A helical phenylalanine of the target, thymidylate kinase from Gammaproteobacteria, stood out in the binding site, surrounded by aromatic and leucine side chains of a 63-residue minibinder. Nothing here was measured; all structures and outcomes were computed.

Target sequence: MESTKRGRFITLEGIEGAGKSTQVDQLARLLRERGLSLITTREPGGSPIAERLRALLLDPLNTGMSETAELLLMFAARAEHLERTICPALESGIWVICDRFTDATYAYQGGGRGVDPARIAILENLVQGSLRPDLTLLFDLPPVLGLERARRRRGQADRFEQEALRFFESVRAVYRERAHACPERYRLIDASASLPEVTDHVRELATVFIDLTLNGRYADSNA

Starting binder: MYRVPNLDDDDDTLIEFTDNEVERAKYLARKFLKKHGSSFDLDDLAEKGSPFFFYLAAGLLTF

Co-folded model of the target and the binder:
Amino acid sequence: MESTKRGRFITLEGIEGAGKSTQVDQLARLLRERGLSLITTREPGGSPIAERLRALLLDPLNTGMSETAELLLMFAARAEHLERTICPALESGIWVICDRFTDATYAYQGGGRGVDPARIAILENLVQGSLRPDLTLLFDLPPVLGLERARRRRGQADRFEQEALRFFESVRAVYRERAHACPERYRLIDASASLPEVTDHVRELATVFIDLTLNGRYADSNA
Amino acid sequence: MYRVPNLDDDDDTLIEFTDNEVERAKYLARKFLKKHGSSFDLDDLAEKGSPFFFYLAAGLLTF
């Protein structure tokens, strides 16, 4: 169907503690205020079959699954989410706000767990073809700030805290590398700022993106 | 089912983890720790509701 212009695909990325879920709601509100049709969704999941594939990954009987099989199941769930939810919305002119997407696989499986990013890239191309988010908001937070509340409440398990920090430092490093490699798609947001400051920054960036997209000045190469 | 405080905020919001999620998180944490020459009693950490364990668990379960 070609009666309307394609919707735009916006993703939000970041480690735990960055306030990302609140900003999904704020972004959705902004889009509705601008008269846009939209859905919000998230990874992992987002469709019935994708949820069942997630359940296979979580099943304790399957804990011996190979790393390759795990990665294939993750991308199988993503393929279903794309085919059943994301792509139909975009093709109908509906905007999609997705709470995490393939950048998270690079960051968490790649950075955090040491999966070879070249293998992730092969599966990304297989599952997505040329589909990439039109805009990715990266909520950048030093992991030490995300763990600060836990440290104050317990004061114990200091050795384990360092392992959690190591994991999230590796995750953050990959997110930042990807954002710096492709500044035209990514917008880096300082998530250590106050909630009102983060919200203002999100609204500013999204307003610019919406205005340029609706005016067709840089997003409509088919005109 | 495990319910733990949301460490992102100062409010009383709880984050829920199913038993299957916690078991997978423990499995992945053991692999991660082994790579770095570390070991911990992850069953004990989960039973006690360790905010450090559940913060890491949220990350390990992301894909």

That phenylalanine, target F160, lay against the binder's second and third helices. The binder's first helix reached from target L58 to F167, and its C-terminal loop sat by target M74, R100 and Y108. Each trial made one or two swaps in the template, meaning the best design so far.

## Trial 1: L60Y

L60Y made predicted binding weaker. In the binder's third helix, L60 had rested on target F167. Tyrosine kept that contact and reached target R113, while binder D9 lost its backbone hydrogen bond to target R149. The larger, more polar ring may have shifted the fit.

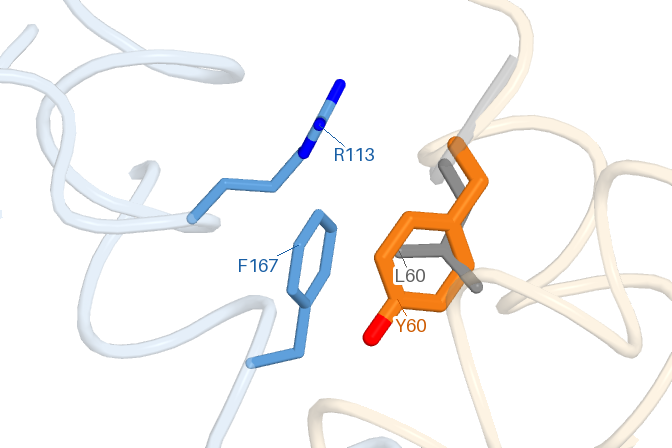
L60Y, with the old side chain gray, the new one orange, and target R113 and F167 blue. The close-ups each come from a single predicted structure, whose polar contacts are dashed; the discussion ignores those that don't recur across predictions.

## Trial 2: F63I

The F63I variant was predicted to bind about as well as the template. At the C-terminus, isoleucine kept phenylalanine's contacts with target P44, R54, L57 and M74 and added L58, but lost the backbone hydrogen bond to target R78. Aliphatic packing apparently sufficed. The template retained F63.

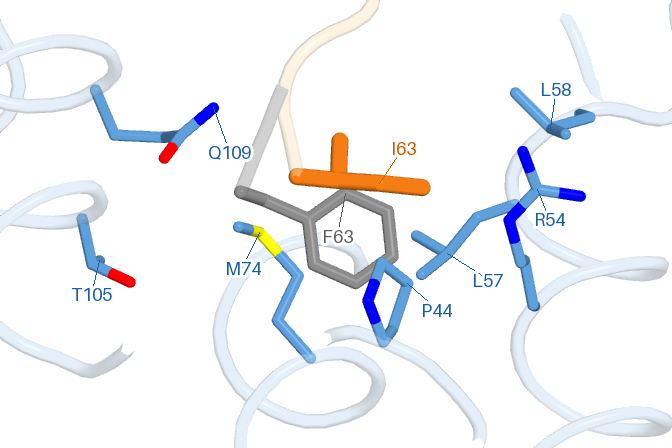
F63I among target P44, R54, L57, L58 and M74.

## Trial 3: D9Q and G59K

The binder bearing D9Q and G59K was modelled to engage the target far less tightly than the template. Loop position 9 lost its backbone hydrogen bond to target R149. In the third helix, lysine met target F168 but brought positive charge near target R100. Repulsion and crowding where glycine had been were plausible causes, though neither swap was tested alone.

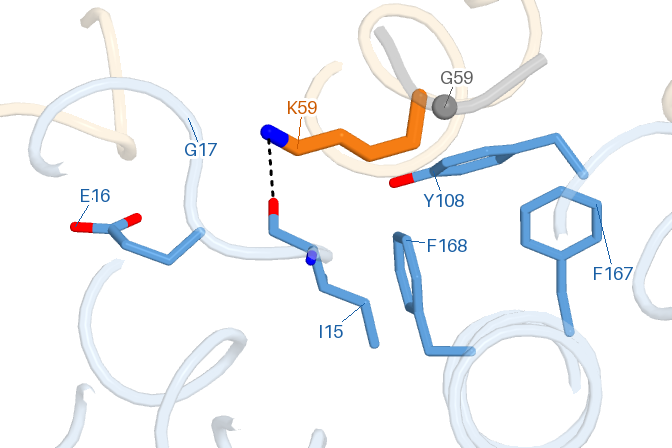
G59K with target E16, Y108, F167 and F168.

## Trial 4: D10K and S50P

D10K with S50P likely made the binder looser, according to the prediction. Both lay in loops. Charge reversal removed binder D10's salt bridge to target R149, leaving lysine grazing target L195, while proline lost serine's faint contact with target R154. Either the missing charge pair or a stiffened loop could have been responsible.

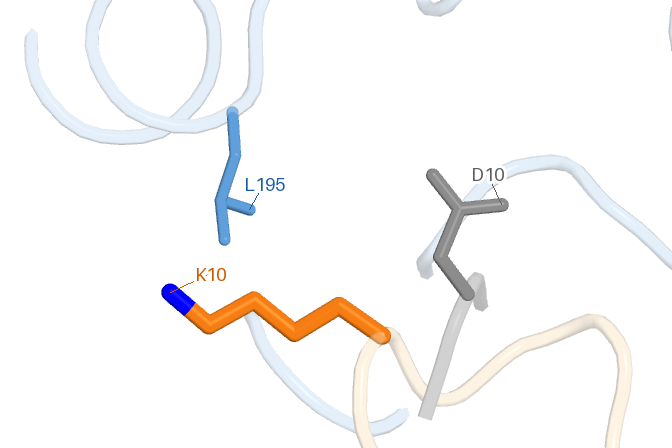
D10K near target L195, with the old binder laid onto the new pose.

## Trial 5: L7F

L7F made predicted binding stronger. The loop leucine had touched target A150 and hydrogen-bonded through its backbone to target R149. Phenylalanine lay against target E16 instead, where its broad ring may have covered the surface better. This variant became the template.

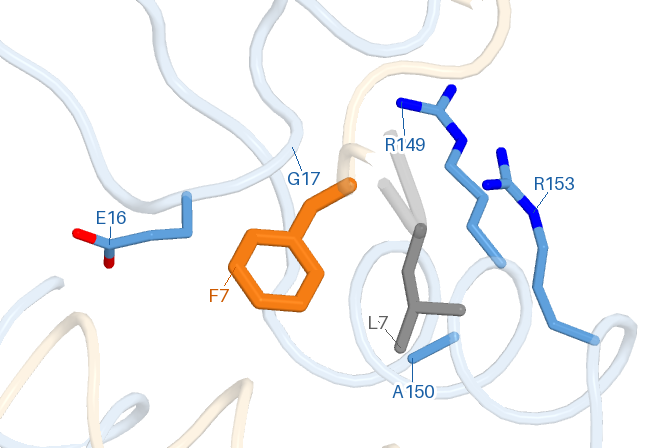
L7F beside target E16, G17, R149 and A150.

## Trial 6: D10Q and T62E

The variant with D10Q and T62E was a worse predicted binder than the template. Binder D10 now lay against target L195, as did its replacement. In the C-terminal loop, glutamate kept contact with target Y108 and Q109 but lost threonine's hydrogen bond and packing with target R100. Despite its complementary charge, it may have been too long to pair with that arginine.

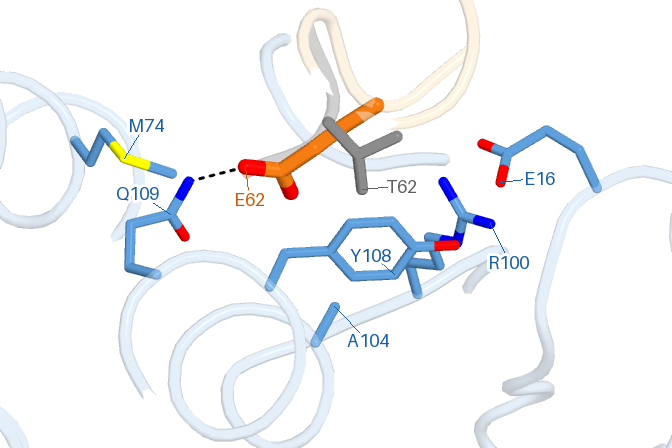
T62E with target R100, Y108 and Q109.

## Trial 7: F7E and D10A

With F7E and D10A, the binder was predicted to hold the target less tightly than the template did. Position 7 moved from target E16 to A18, alanine lost touch with target L195, and binder D8 lost its hydrogen bond to the backbone of target G19. Together the swaps appeared to unseat this loop.

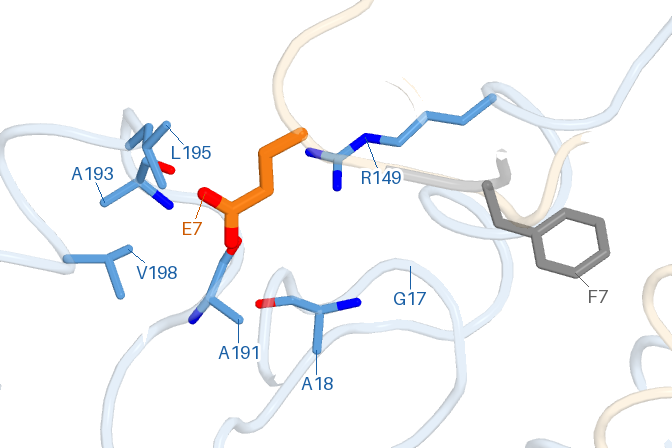
F7E near target G17, A18 and L195, with the old binder laid onto the new pose.

## Trial 8: F32Y and L56F

F32Y with L56F was expected to loosen binding. In the first helix, tyrosine added a hydrogen bond to the backbone of target F167 but left target R166. In the third, phenylalanine met the same target residues as leucine had: F160, A164 and F167. Extra bulk at either position may have strained an already filled patch.

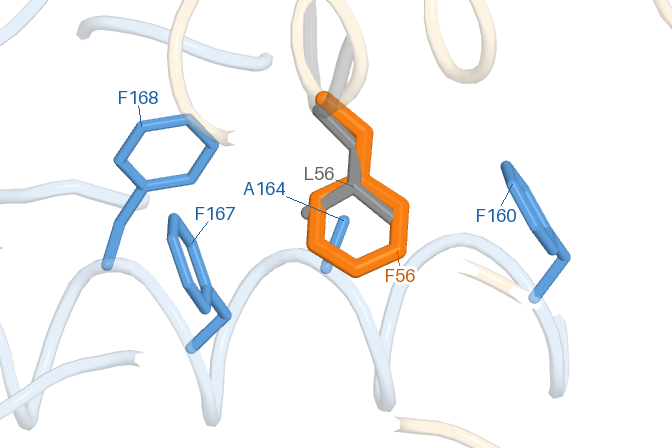
L56F against target F160, A164, F167 and F168.

## Trial 9: H36R

H36R weakened computed binding. The first-helix histidine had leaned on target R166. Arginine gained a salt bridge to target E163 but put its charge beside target R166, which also lost contact with binder F32. These costs presumably outweighed the new ion pair.

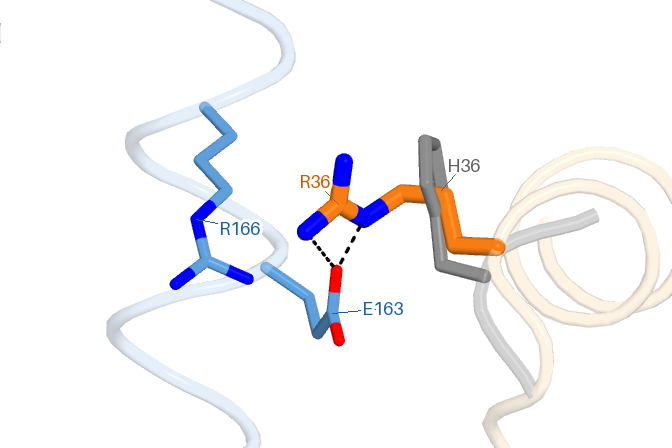
H36R beside target E163 and R166.

## Trial 10: P5Q and E21V

The variant with P5Q and E21V was predicted to be a far worse binder than the template. In the strand, glutamine lost proline's contact with target R153. In the first helix, valine gave up glutamate's salt bridge to target R54 and only brushed target L58 and P60. The lost charge pair probably mattered, but its share was not isolated.

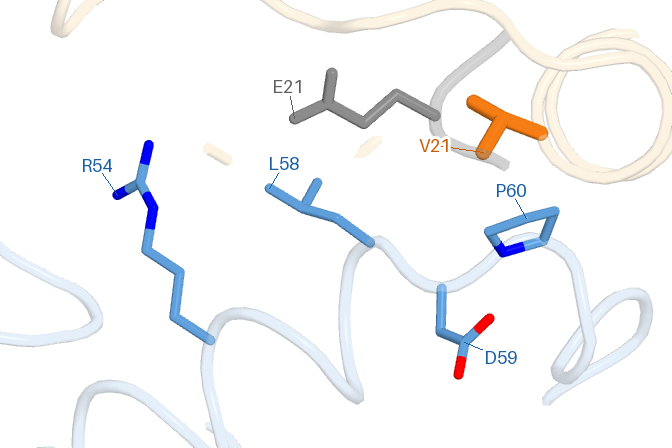
E21V with target R54, L58 and P60.

## Trial 11: L56F and F63I

The binder carrying L56F and F63I engaged the target far less tightly than the template in the model. Position 56 kept its partners, but position 63 lost target R54 and R78, and binder E21 lost its salt bridge to target R54. Because F63I alone had been neutral in the earlier template, suspicion fell on L56F or the combination.

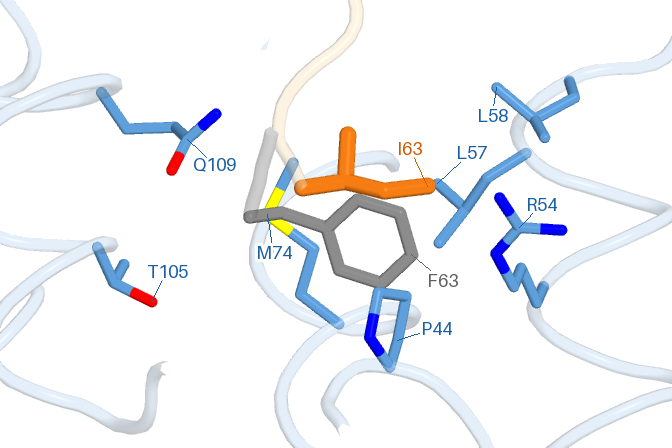
F63I with target P44, R54, L57 and M74.

## Trial 12: F53I and T62Y

F53I with T62Y was predicted to give a much looser binder. Third-helix position 53 still touched target F160. Tyrosine at 62 kept target Y108 and reached P44 and A104, but forfeited the hydrogen bonds to target R100 and Q109. Added packing may have been a poor substitute for these polar links.

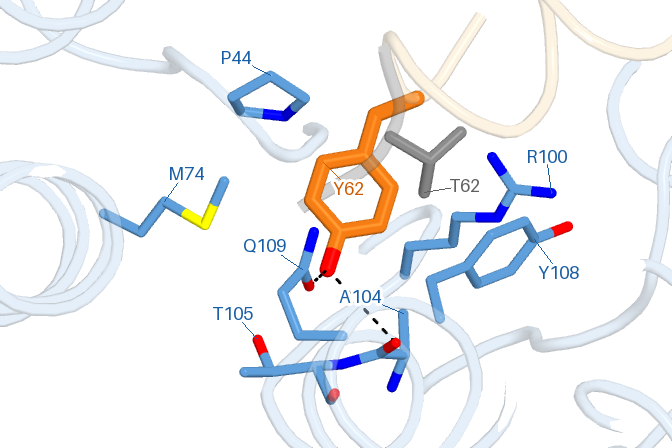
T62Y among target P44, R100, A104, Y108 and Q109.

## Trial 13: N20L and S50N

N20L with S50N strengthened predicted binding. In the first helix, asparagine had touched target L58 and P60, whereas leucine kept only P60. Loop position 50, previously without a steady partner, now grazed target F160. Leucine may have suited the nonpolar proline ring, but the contacts did not clearly explain the gain. Both swaps entered the template.

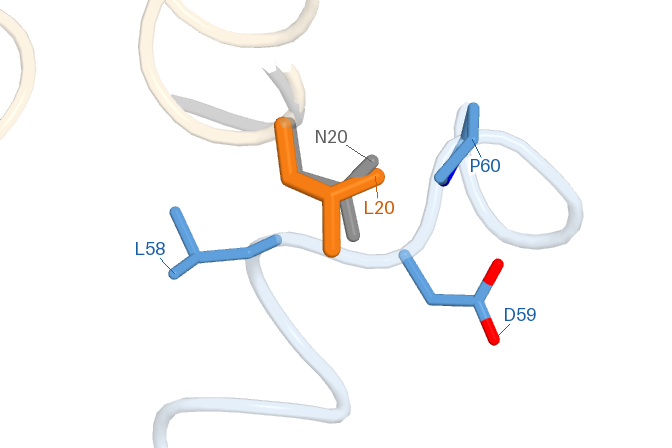
N20L near target L58, D59 and P60.

## Trial 14: T62F

The T62F variant was computed to bind worse than the template. The ring lay against target R100, A104 and Y108, but the hydrogen bonds to target R100 and Q109 disappeared, as did that from binder F63 to target R78. This single swap supported a preference for a small hydrogen-bonding side chain here.

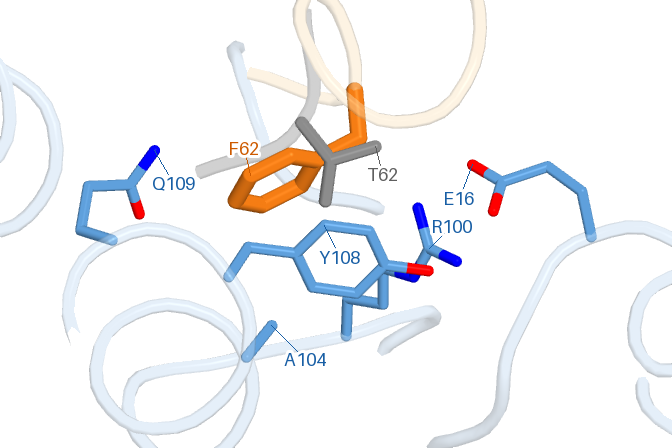
T62F with target R100, A104, Y108 and Q109.

## Trial 15: F7P

The binder bearing F7P was expected to engage the target less tightly than the template. Proline touched target G17 and A150 in place of E16, and binder D8 gained a hydrogen bond to the backbone of target A18. These contacts apparently did not make up for the aromatic ring.

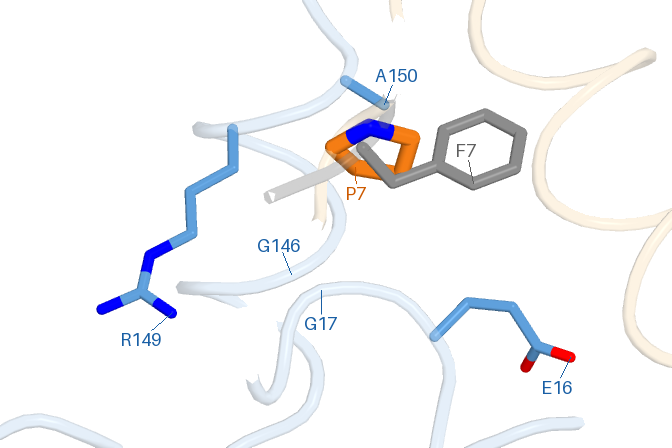
F7P beside target E16, G17 and A150.

## Trial 16: D9P and F52T

D9P with F52T likely made the binder tighter, by the prediction. The loop proline settled against target R149, which aspartate had only skimmed. In the third helix, threonine gave up target A150 and R151, kept L147, F160 and E161, and added a hydrogen bond to E161. Binder N6 also gained a backbone hydrogen bond to target R152. Loop rigidity, the new polar contacts or both could have helped. Both swaps were carried forward.

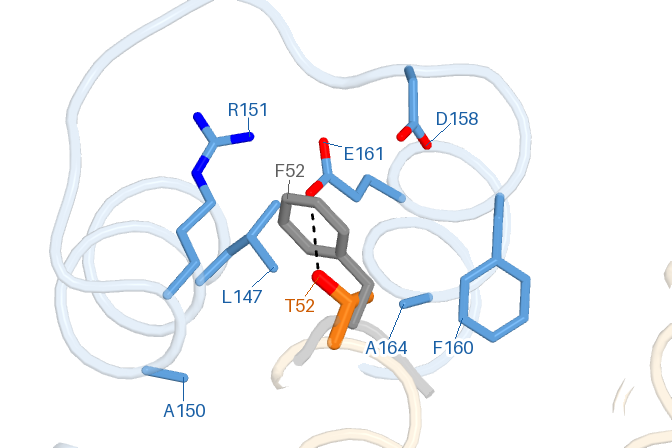
F52T among target L147, A150, R151, F160 and E161.

## Trial 17: F32W and F63M

F32W with F63M left predicted binding about the same. Tryptophan retained target R166 and F167. Methionine exchanged target P44 for R54 while keeping L57, M74 and the backbone hydrogen bond to R78. Largely conserved hydrophobic packing may have explained the tie, and the template stayed unchanged.

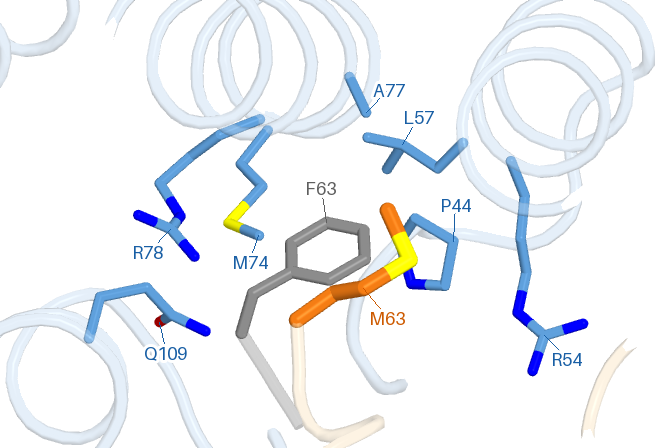
F63M with target P44, R54, L57, M74 and R78.

## Design preferences

The best design came from trial 16 and carried L7F, D9P, N20L, S50N and F52T. It was predicted to bind far better than the start, with a confidently modelled interface.

Final binder: MYRVPNFDPDDDTLIEFTDLEVERAKYLARKFLKKHGSSFDLDDLAEKGNPTFFYLAAGLLTF

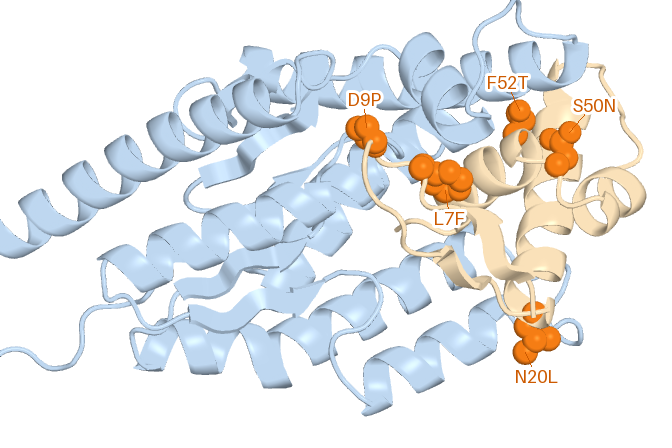
The final complex, with the target pale blue, the binder pale orange, and side chains that differ from the start as orange spheres.

The predictions favored a hydrophobic center, with binder F40, L42, L45, F53 and L56 around target F160, and binder F32, L56 and L60 on target F167. Binder Y55 packed by target L147 and F168 and hydrogen-bonded to the backbone of target E16. Further polar anchors joined binder D8 to target G17 and G19, binder E21 to target R54, and binder R24 to target E70.

Single swaps favored phenylalanine at binder position 7 and the small, hydrogen-bonding threonine at 62, while position 63 could accept an aliphatic side chain. Binder P9 with T52, and L20 with N50, were favored only as pairs. The predictions argued against tyrosine at binder position 60, rings at 62 and arginine at 36. Less certainly, since the evidence came from paired swaps, they also disfavored lysine at 59, extra bulk at 56 and removal of the acids at 10 and 21.